Reshaping a minibinder for a cyclic nucleotide-binding domain

The binder covers a largely hydrophobic helical surface, and a few neighbouring strand residues, on a cyclic nucleotide-binding domain-containing protein from Azospirillaceae. All structures and binding outcomes here are computer predictions, not measurements.

Target sequence: MAEGILNRKFVPAGKQLFLTGDRGEHMYLVQSGRIRIWRGEPEHPVVLAEVGPNCLFGEMALIDEGTRSACAHAVEDTTLIVISGEKVRQRLADADPFVASIVRILARNLRAANDHLEGLMGQVLAVSAIKAREIAPNEDVKTLSSGAAEE

Starting binder, a helical protein of 91 residues: MEELIKKLEGMTPEEIMREMLNVLIKNAEDEEEKKVFEELRKKVSEGDFNGKDMSPEVIATLALHVVLAIIFDDPELYKANVAQVIKVVKN

Predicted complex (target, then binder):
Amino acid sequence: MAEGILNRKFVPAGKQLFLTGDRGEHMYLVQSGRIRIWRGEPEHPVVLAEVGPNCLFGEMALIDEGTRSACAHAVEDTTLIVISGEKVRQRLADADPFVASIVRILARNLRAANDHLEGLMGQVLAVSAIKAREIAPNEDVKTLSSGAAEE
Amino acid sequence: MEELIKKLEGMTPEEIMREMLNVLIKNAEDEEEKKVFEELRKKVSEGDFNGKDMSPEVIATLALHVVLAIIFDDPELYKANVAQVIKVVKN
Repeated sequence: MAEGILNRKFVPAGKQLFLTGDRGEHMYLVQSGRIRIWRGEPEHPVVLAEVGPNCLFGEMALIDEGTRSACAHAVEDTTLIVISGEKVRQRLADADPFVASIVRILARNLRAANDHLEGLMGQVLAVSAIKAREIAPNEDVKTLSSGAAEE
Repeated sequence: MEELIKKLEGMTPEEIMREMLNVLIKNAEDEEEKKVFEELRKKVSEGDFNGKDMSPEVIATLALHVVLAIIFDDPELYKANVAQVIKVVKN
């Protein structure tokens, strides 16, 4: 039943798996459960994705920089298959160089886009707080999603 | 090969996504998968991200995961990630 050197990891509902800036030594495949990928302030998280069974996550730290670009926590009790960062890098090194280059560039572009999204959300929250102080609390903050925010 | 790789470094994010989708189309296992990836490539080329639950970042992430499954040579991982692409395209 065991698949050689692959390890399983259990993450209880509500527990953090990693935080932005952590060294990324592994990527993961969700065997069961659900992981939320997010950035920003815990009180105002920017949710980048939710990852369910048979889906990968944690790959960008291994492809691009070695540090986590987002936080990950379990939404429900989750079992993960742990994939070694050494194995990932070896597979990329052995892959068609053209394909490997596309993968690295795309991962870099995704990190840049996620950084931009977090910046826009921070600007929306700041504008909404200023408006609440000037007019009234809780004016329509939820509808300031995109378009009007600064870069 | 090195000339092609250098060309990639100058590409826009949209052009890179198109090249990623070209890889997926070449590696598609059947005609249904191929048509799904071709539809996704068309949406990227037209800038058609107006469908609900669809964004350039979501599309890029899904495509990346399918390519990683190809690189890992893992059929179960491949099928799972392709199924997610199909859901987004058919939504």

The binder's first two helices lie along the target helix that carries Phe98, Ile102 and Leu106. Its fourth helix crosses target Glu59, Ile63 and Arg91, and its fifth reaches the strands around target Leu29 and Leu56. Each candidate edits the working design, meaning the best binder so far, and is compared with it.

1. Once threonine is in place of Ile16 and tyrosine in place of Leu77, predicted affinity is far lower. Before the edits, Ile16 rests on target Ile105 and Leu106, and Leu77 on target Leu29 and Leu56. Afterwards the binder cannot be placed reliably, so any mismatch between the more polar side chains and these greasy patches is conjecture.

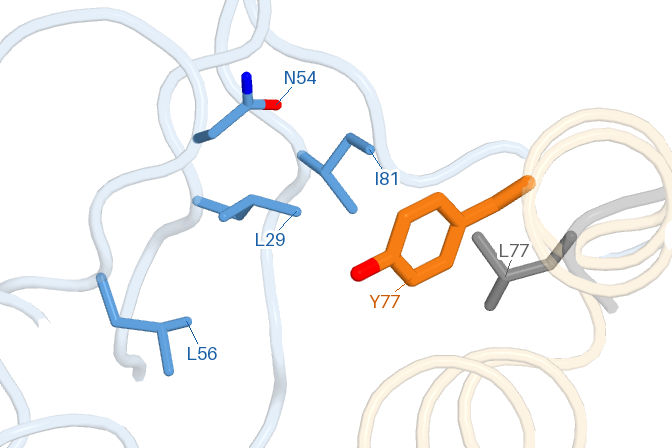
Tyrosine (orange) in place of binder Leu77 (gray), with target Leu29, Asn54, Leu56 and Ile81 in blue. These views use one predicted model apiece and draw its polar contacts as dashes; the description keeps to bonds found in a majority of the models.

2. With leucine in place of Phe72 and arginine in place of Gln84, the binder is predicted to outperform the working design. Leu72 gives up target Met27, keeps Val88 and Arg91, and adds a backbone hydrogen bond with Arg91. Arg84 retains the contact with target Cys55, while binder Ile71 loses target Val99. The hydrogen bond may help, though neither edit is tested alone. Both carry forward.

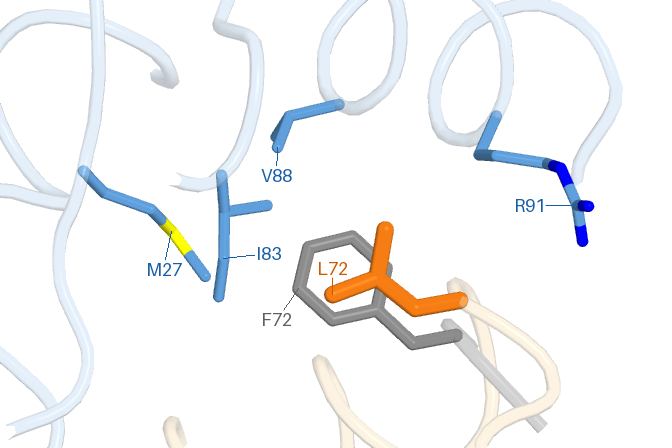
Leucine in place of Phe72, with target Met27, Val88 and Arg91.

3. Carrying leucine in place of Ile16 and isoleucine in place of Glu76, the binder forms a weaker modelled interaction. Leu16 still meets target Ile105 and Leu106, and position 76 has no lasting contact either way. Binder Ala80 gains target Asn54, but contacts with target Pro97, Ile102 and Asn109 disappear, suggesting that the binder's first two helices sit less snugly.

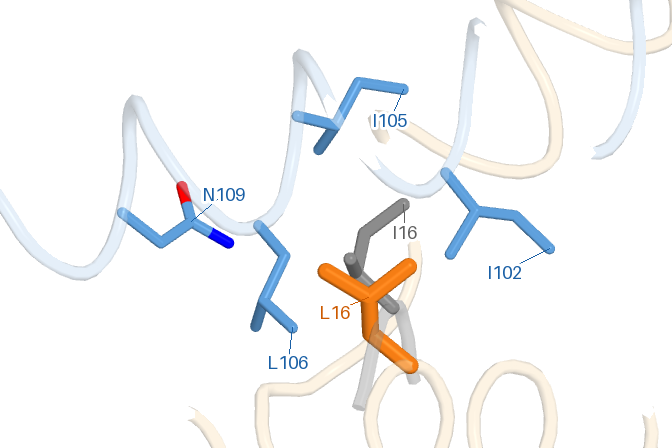
Leucine in place of Ile16, with target Ile105 and Leu106.

4. With asparagine in place of Ile16 and threonine in place of Leu64, expected affinity falls steeply. Ile16's packing, and Leu64's against target Glu59, Ile63 and Val103, dwindle to glancing contacts. Binder Ala60 and Leu68 also lose contacts. Small polar side chains probably cover this hydrophobic surface poorly.

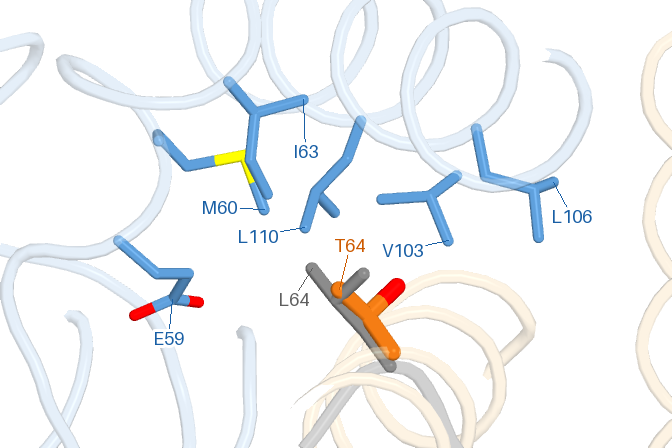
Threonine in place of Leu64, with target Glu59, Ile63 and Val103.

5. Given alanine in place of Leu77 and phenylalanine in place of Arg84, the binder is predicted to fall far short of the working design. The original residues touch target Leu29, Leu56 and Cys55, but the candidate has no dependable bound arrangement. Alanine may be too short to reach the strands, or the new ring may fit badly.

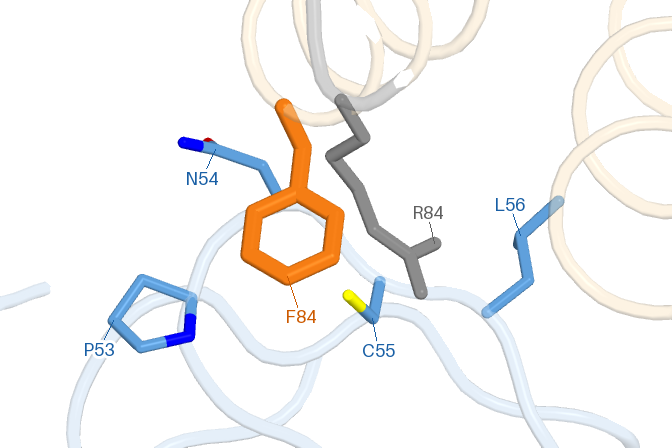
Phenylalanine in place of Arg84, with target Asn54 and Cys55.

6. Carrying glutamine in place of Glu57 and valine in place of Leu64, the binder forms a much weaker computed interaction. Gln57 keeps target Leu110 but loses Ala113. Val64 exchanges target Glu59, Ile63 and Val103 for Leu106, and the binder's first two helices shed contacts. Valine is hydrophobic but shorter than leucine, so reach may matter here.

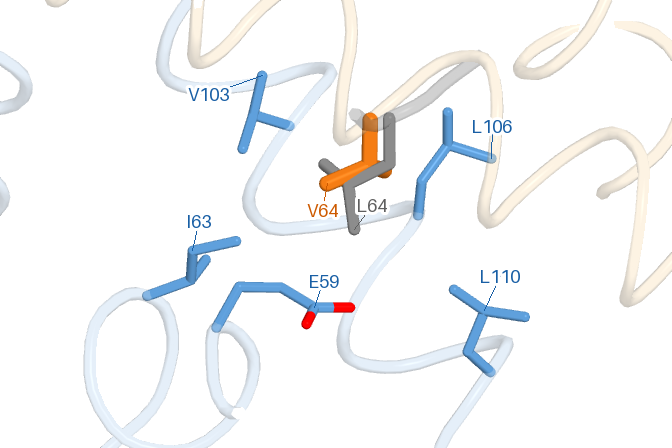
Valine in place of Leu64, with target Ile63, Val103 and Leu106.

7. Once glycine is in place of Met20, predicted affinity is higher. Methionine lies against target Ile102, Val103 and Leu106, whereas glycine only brushes Ile102. Some contacts elsewhere fade, but binder Leu64 gains target Leu106 and Ala107, and binder Ile71 regains target Val99. Removing bulk plausibly lets the fourth helix settle closer. This lone edit joins the working design.

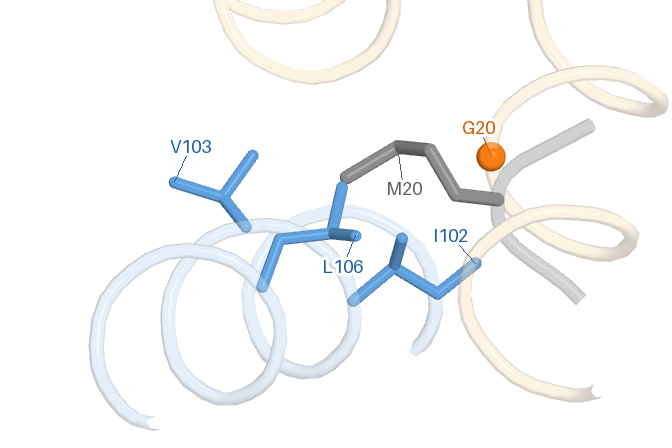
Glycine in place of Met20, with target Ile102, Val103 and Leu106.

8. With isoleucine in place of both Pro13 and Glu76, the binder is predicted to underperform by a wide margin. Ile13 firms up a faint contact with target Asn109, while position 76 goes from grazing target Ile81 to grazing Leu29. The first helix gains contacts, but binder Leu64 loses target Ile63. That central loss may outweigh the peripheral gains.

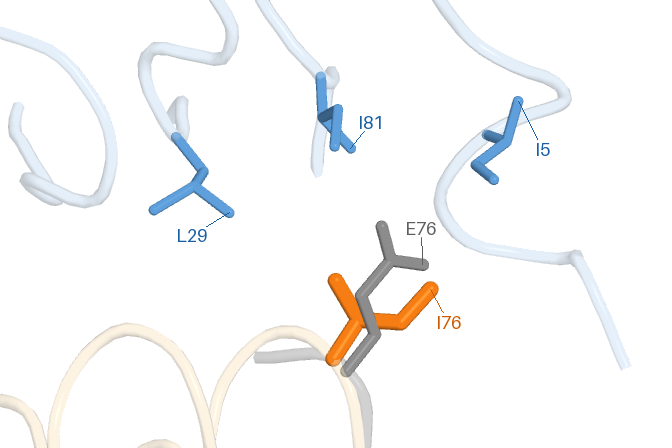
Isoleucine in place of Glu76, with target Ile5, Leu29 and Ile81.

9. Carrying arginine in place of Leu4 and glutamine in place of Asn81, the binder forms a stronger modelled interaction. Arg4, like leucine, leans on target Phe98. Where Asn81 only skims target Asn54 and Leu56, Gln81 hydrogen-bonds to the former's backbone and presses against the latter, although binder Ala80 loses target Leu29. Glutamine's extra methylene may supply useful reach, but the gain belongs to the pair, and both are kept.

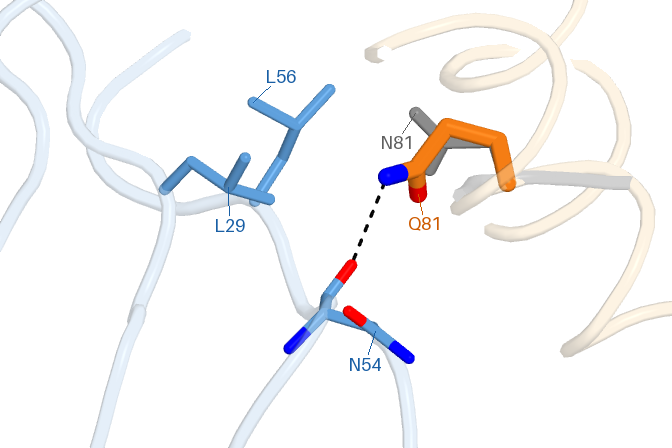
Glutamine in place of Asn81, with target Leu29, Asn54 and Leu56.

10. Once glutamine is in place of Lys52 and glycine in place of Asp73, expected affinity is essentially unchanged. Both sit in loops. Position 52 has no stable partner before or after, and glycine gives up only a faint touch on target Arg91. Neither edit is kept.

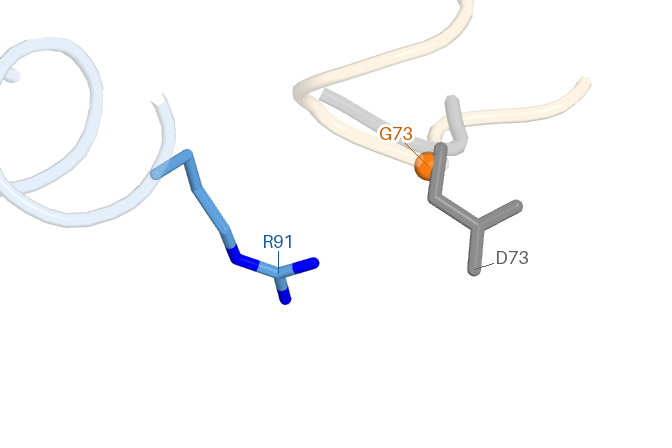
Glycine in place of Asp73, with target Arg91.

11. Given lysine in place of Glu57 and histidine in place of Asn91, the binder is predicted to perform much like the working design. Lys57 trades light contact with target Leu110 and Ala113 for a hydrogen bond to target Asn114 and packing against Ala149. Binder position 91 stays off the interface. The new contacts bring no evident benefit, and the edits are dropped.

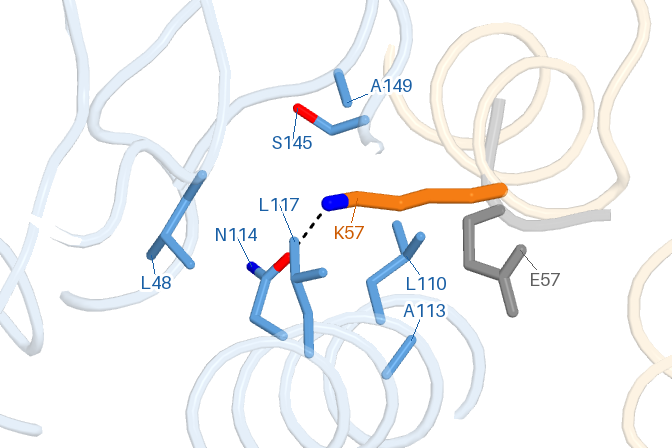
Lysine in place of Glu57, with target Leu110, Asn114 and Ala149.

12. Carrying tryptophan in place of Glu9 and phenylalanine in place of Leu64, the binder forms a far weaker predicted interaction. Glu9 only grazes target Ile105 and Arg108, whereas Leu64 nestles among target Glu59, Ile63, Val103, Leu106 and Ala107. No trustworthy complex emerges for the candidate. Phenylalanine may overfill that site, though tryptophan could also contribute.

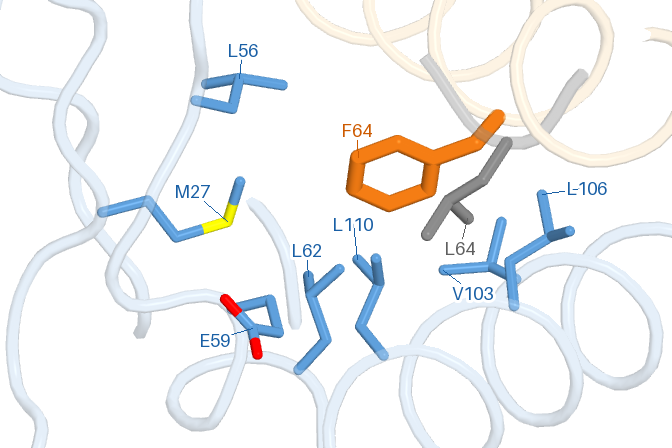
Phenylalanine in place of Leu64, with target Glu59, Val103 and Leu106.

13. With valine in place of Glu9, computed affinity stays about level. Both side chains merely skim target Ile105 and Arg108, and binder Leu77 loses target Ile83. The starting design's salt bridge from Glu9 to target Arg108 has already faded, which may explain why the charge is dispensable. The working design stands.

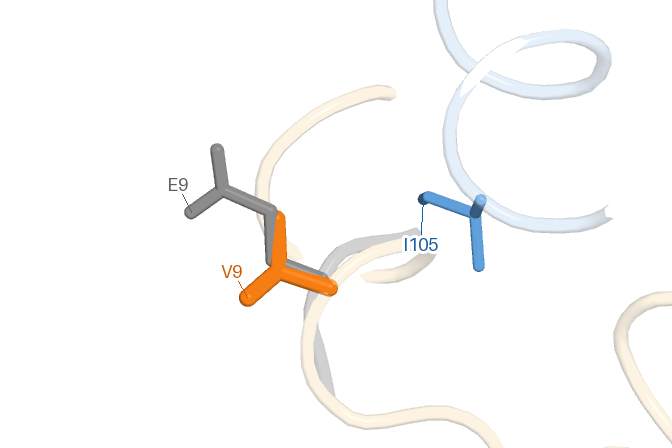
Valine in place of Glu9, with target Ile105.

14. Given asparagine in place of Asp73 and valine in place of Leu77, the binder is expected to perform about as well as before. Position 73 still brushes target Arg91. Val77 keeps target Leu56 but loses Leu29 and Ile83. New contacts, from binder Ala80 to target Leu29 and binder Leu68 to target Val103, perhaps compensate. Neither edit carries forward.

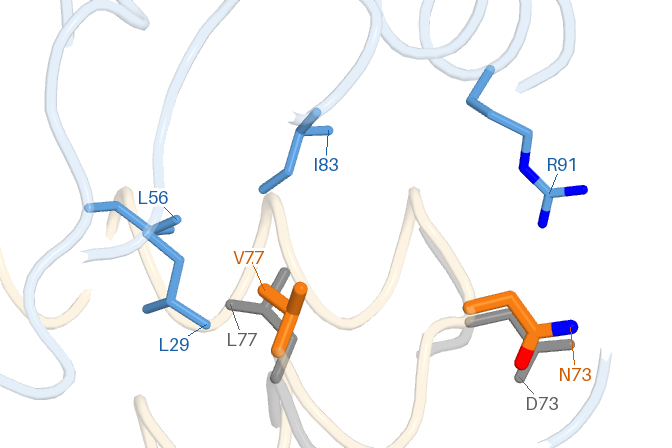
Valine in place of Leu77 and asparagine in place of Asp73, with target Leu29, Leu56, Ile83 and Arg91.

15. Carrying tyrosine in place of Leu8 and leucine in place of Lys87, the binder forms a much weaker modelled interaction. Tyr8 keeps target Phe98 but swaps Ile102 for Ser101, and binder position 87 has no lasting contact in either form. Binder Arg4 loses target Phe98, and binder Ile16 takes over from Glu19 against target Ile102. The bulky ring may unsettle the first helix.

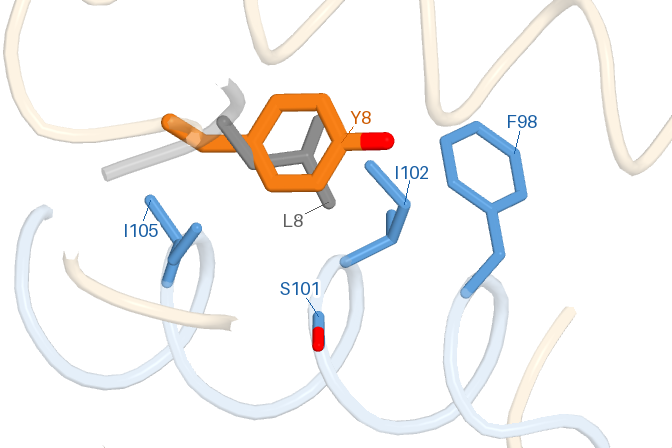
Tyrosine in place of Leu8, with target Phe98, Ser101 and Ile102.

16. Once aspartate is in place of Glu57 and leucine in place of Asp74, predicted affinity is roughly the same. Asp57 rests on target Leu110, which glutamate only grazes, and the previously unengaged position 74 now brushes target Lys87. These edge contacts seem to matter little, and the edits are not kept.

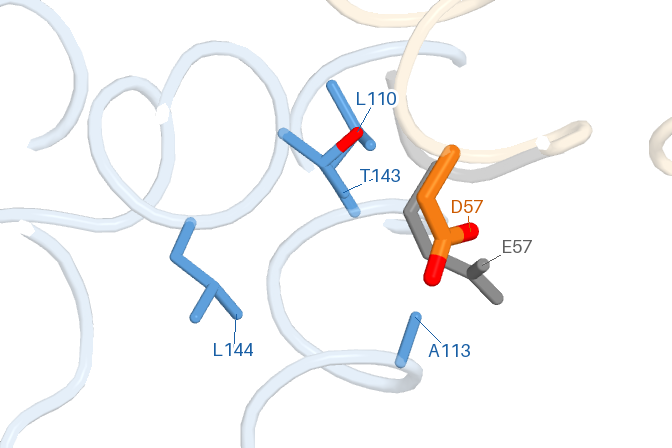
Aspartate in place of Glu57, with target Leu110 and Ala113.

The best design overall is candidate 9, predicted to bind far better than the start, with a confidently modelled interface. It carries arginine in place of Leu4, glycine in place of Met20, leucine in place of Phe72, glutamine in place of Asn81 and arginine in place of Gln84.

Final sequence: MEERIKKLEGMTPEEIMREGLNVLIKNAEDEEEKKVFEELRKKVSEGDFNGKDMSPEVIATLALHVVLAIILDDPELYKAQVARVIKVVKN

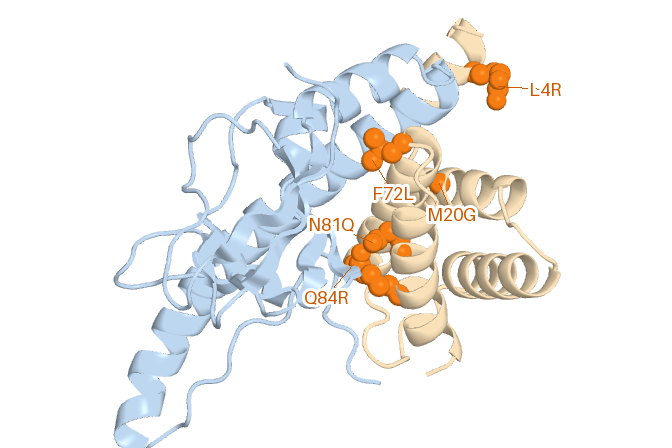
The final complex, with the target pale blue, the binder pale orange and side chains that differ from the start as orange spheres.

Against this target, the predictions favor medium-sized aliphatic side chains on the hydrophobic helical surface. Binder Leu64 sits at the centre, supported by Val67, Ile71 and Leu72, while binder His65 hydrogen-bonds to target Glu59. Binder Leu8 and Ile16 cover the target from Phe98 to Leu106, and glycine is favored over methionine at binder position 20, the only gain traced to a single edit.

On the target's strands, the predictions favor leucine or valine at binder position 77, alongside a Gln81 that reaches the backbone of target Asn54. Arginine is accommodated at binder positions 4 and 84, while edits to the binder's loops offer little.

The changes to avoid, all seen only in paired edits, are smaller, polar or aromatic replacements for binder Leu64, polar residues or even leucine at 16, tyrosine at 8, isoleucine at 76, and alanine or tyrosine at 77.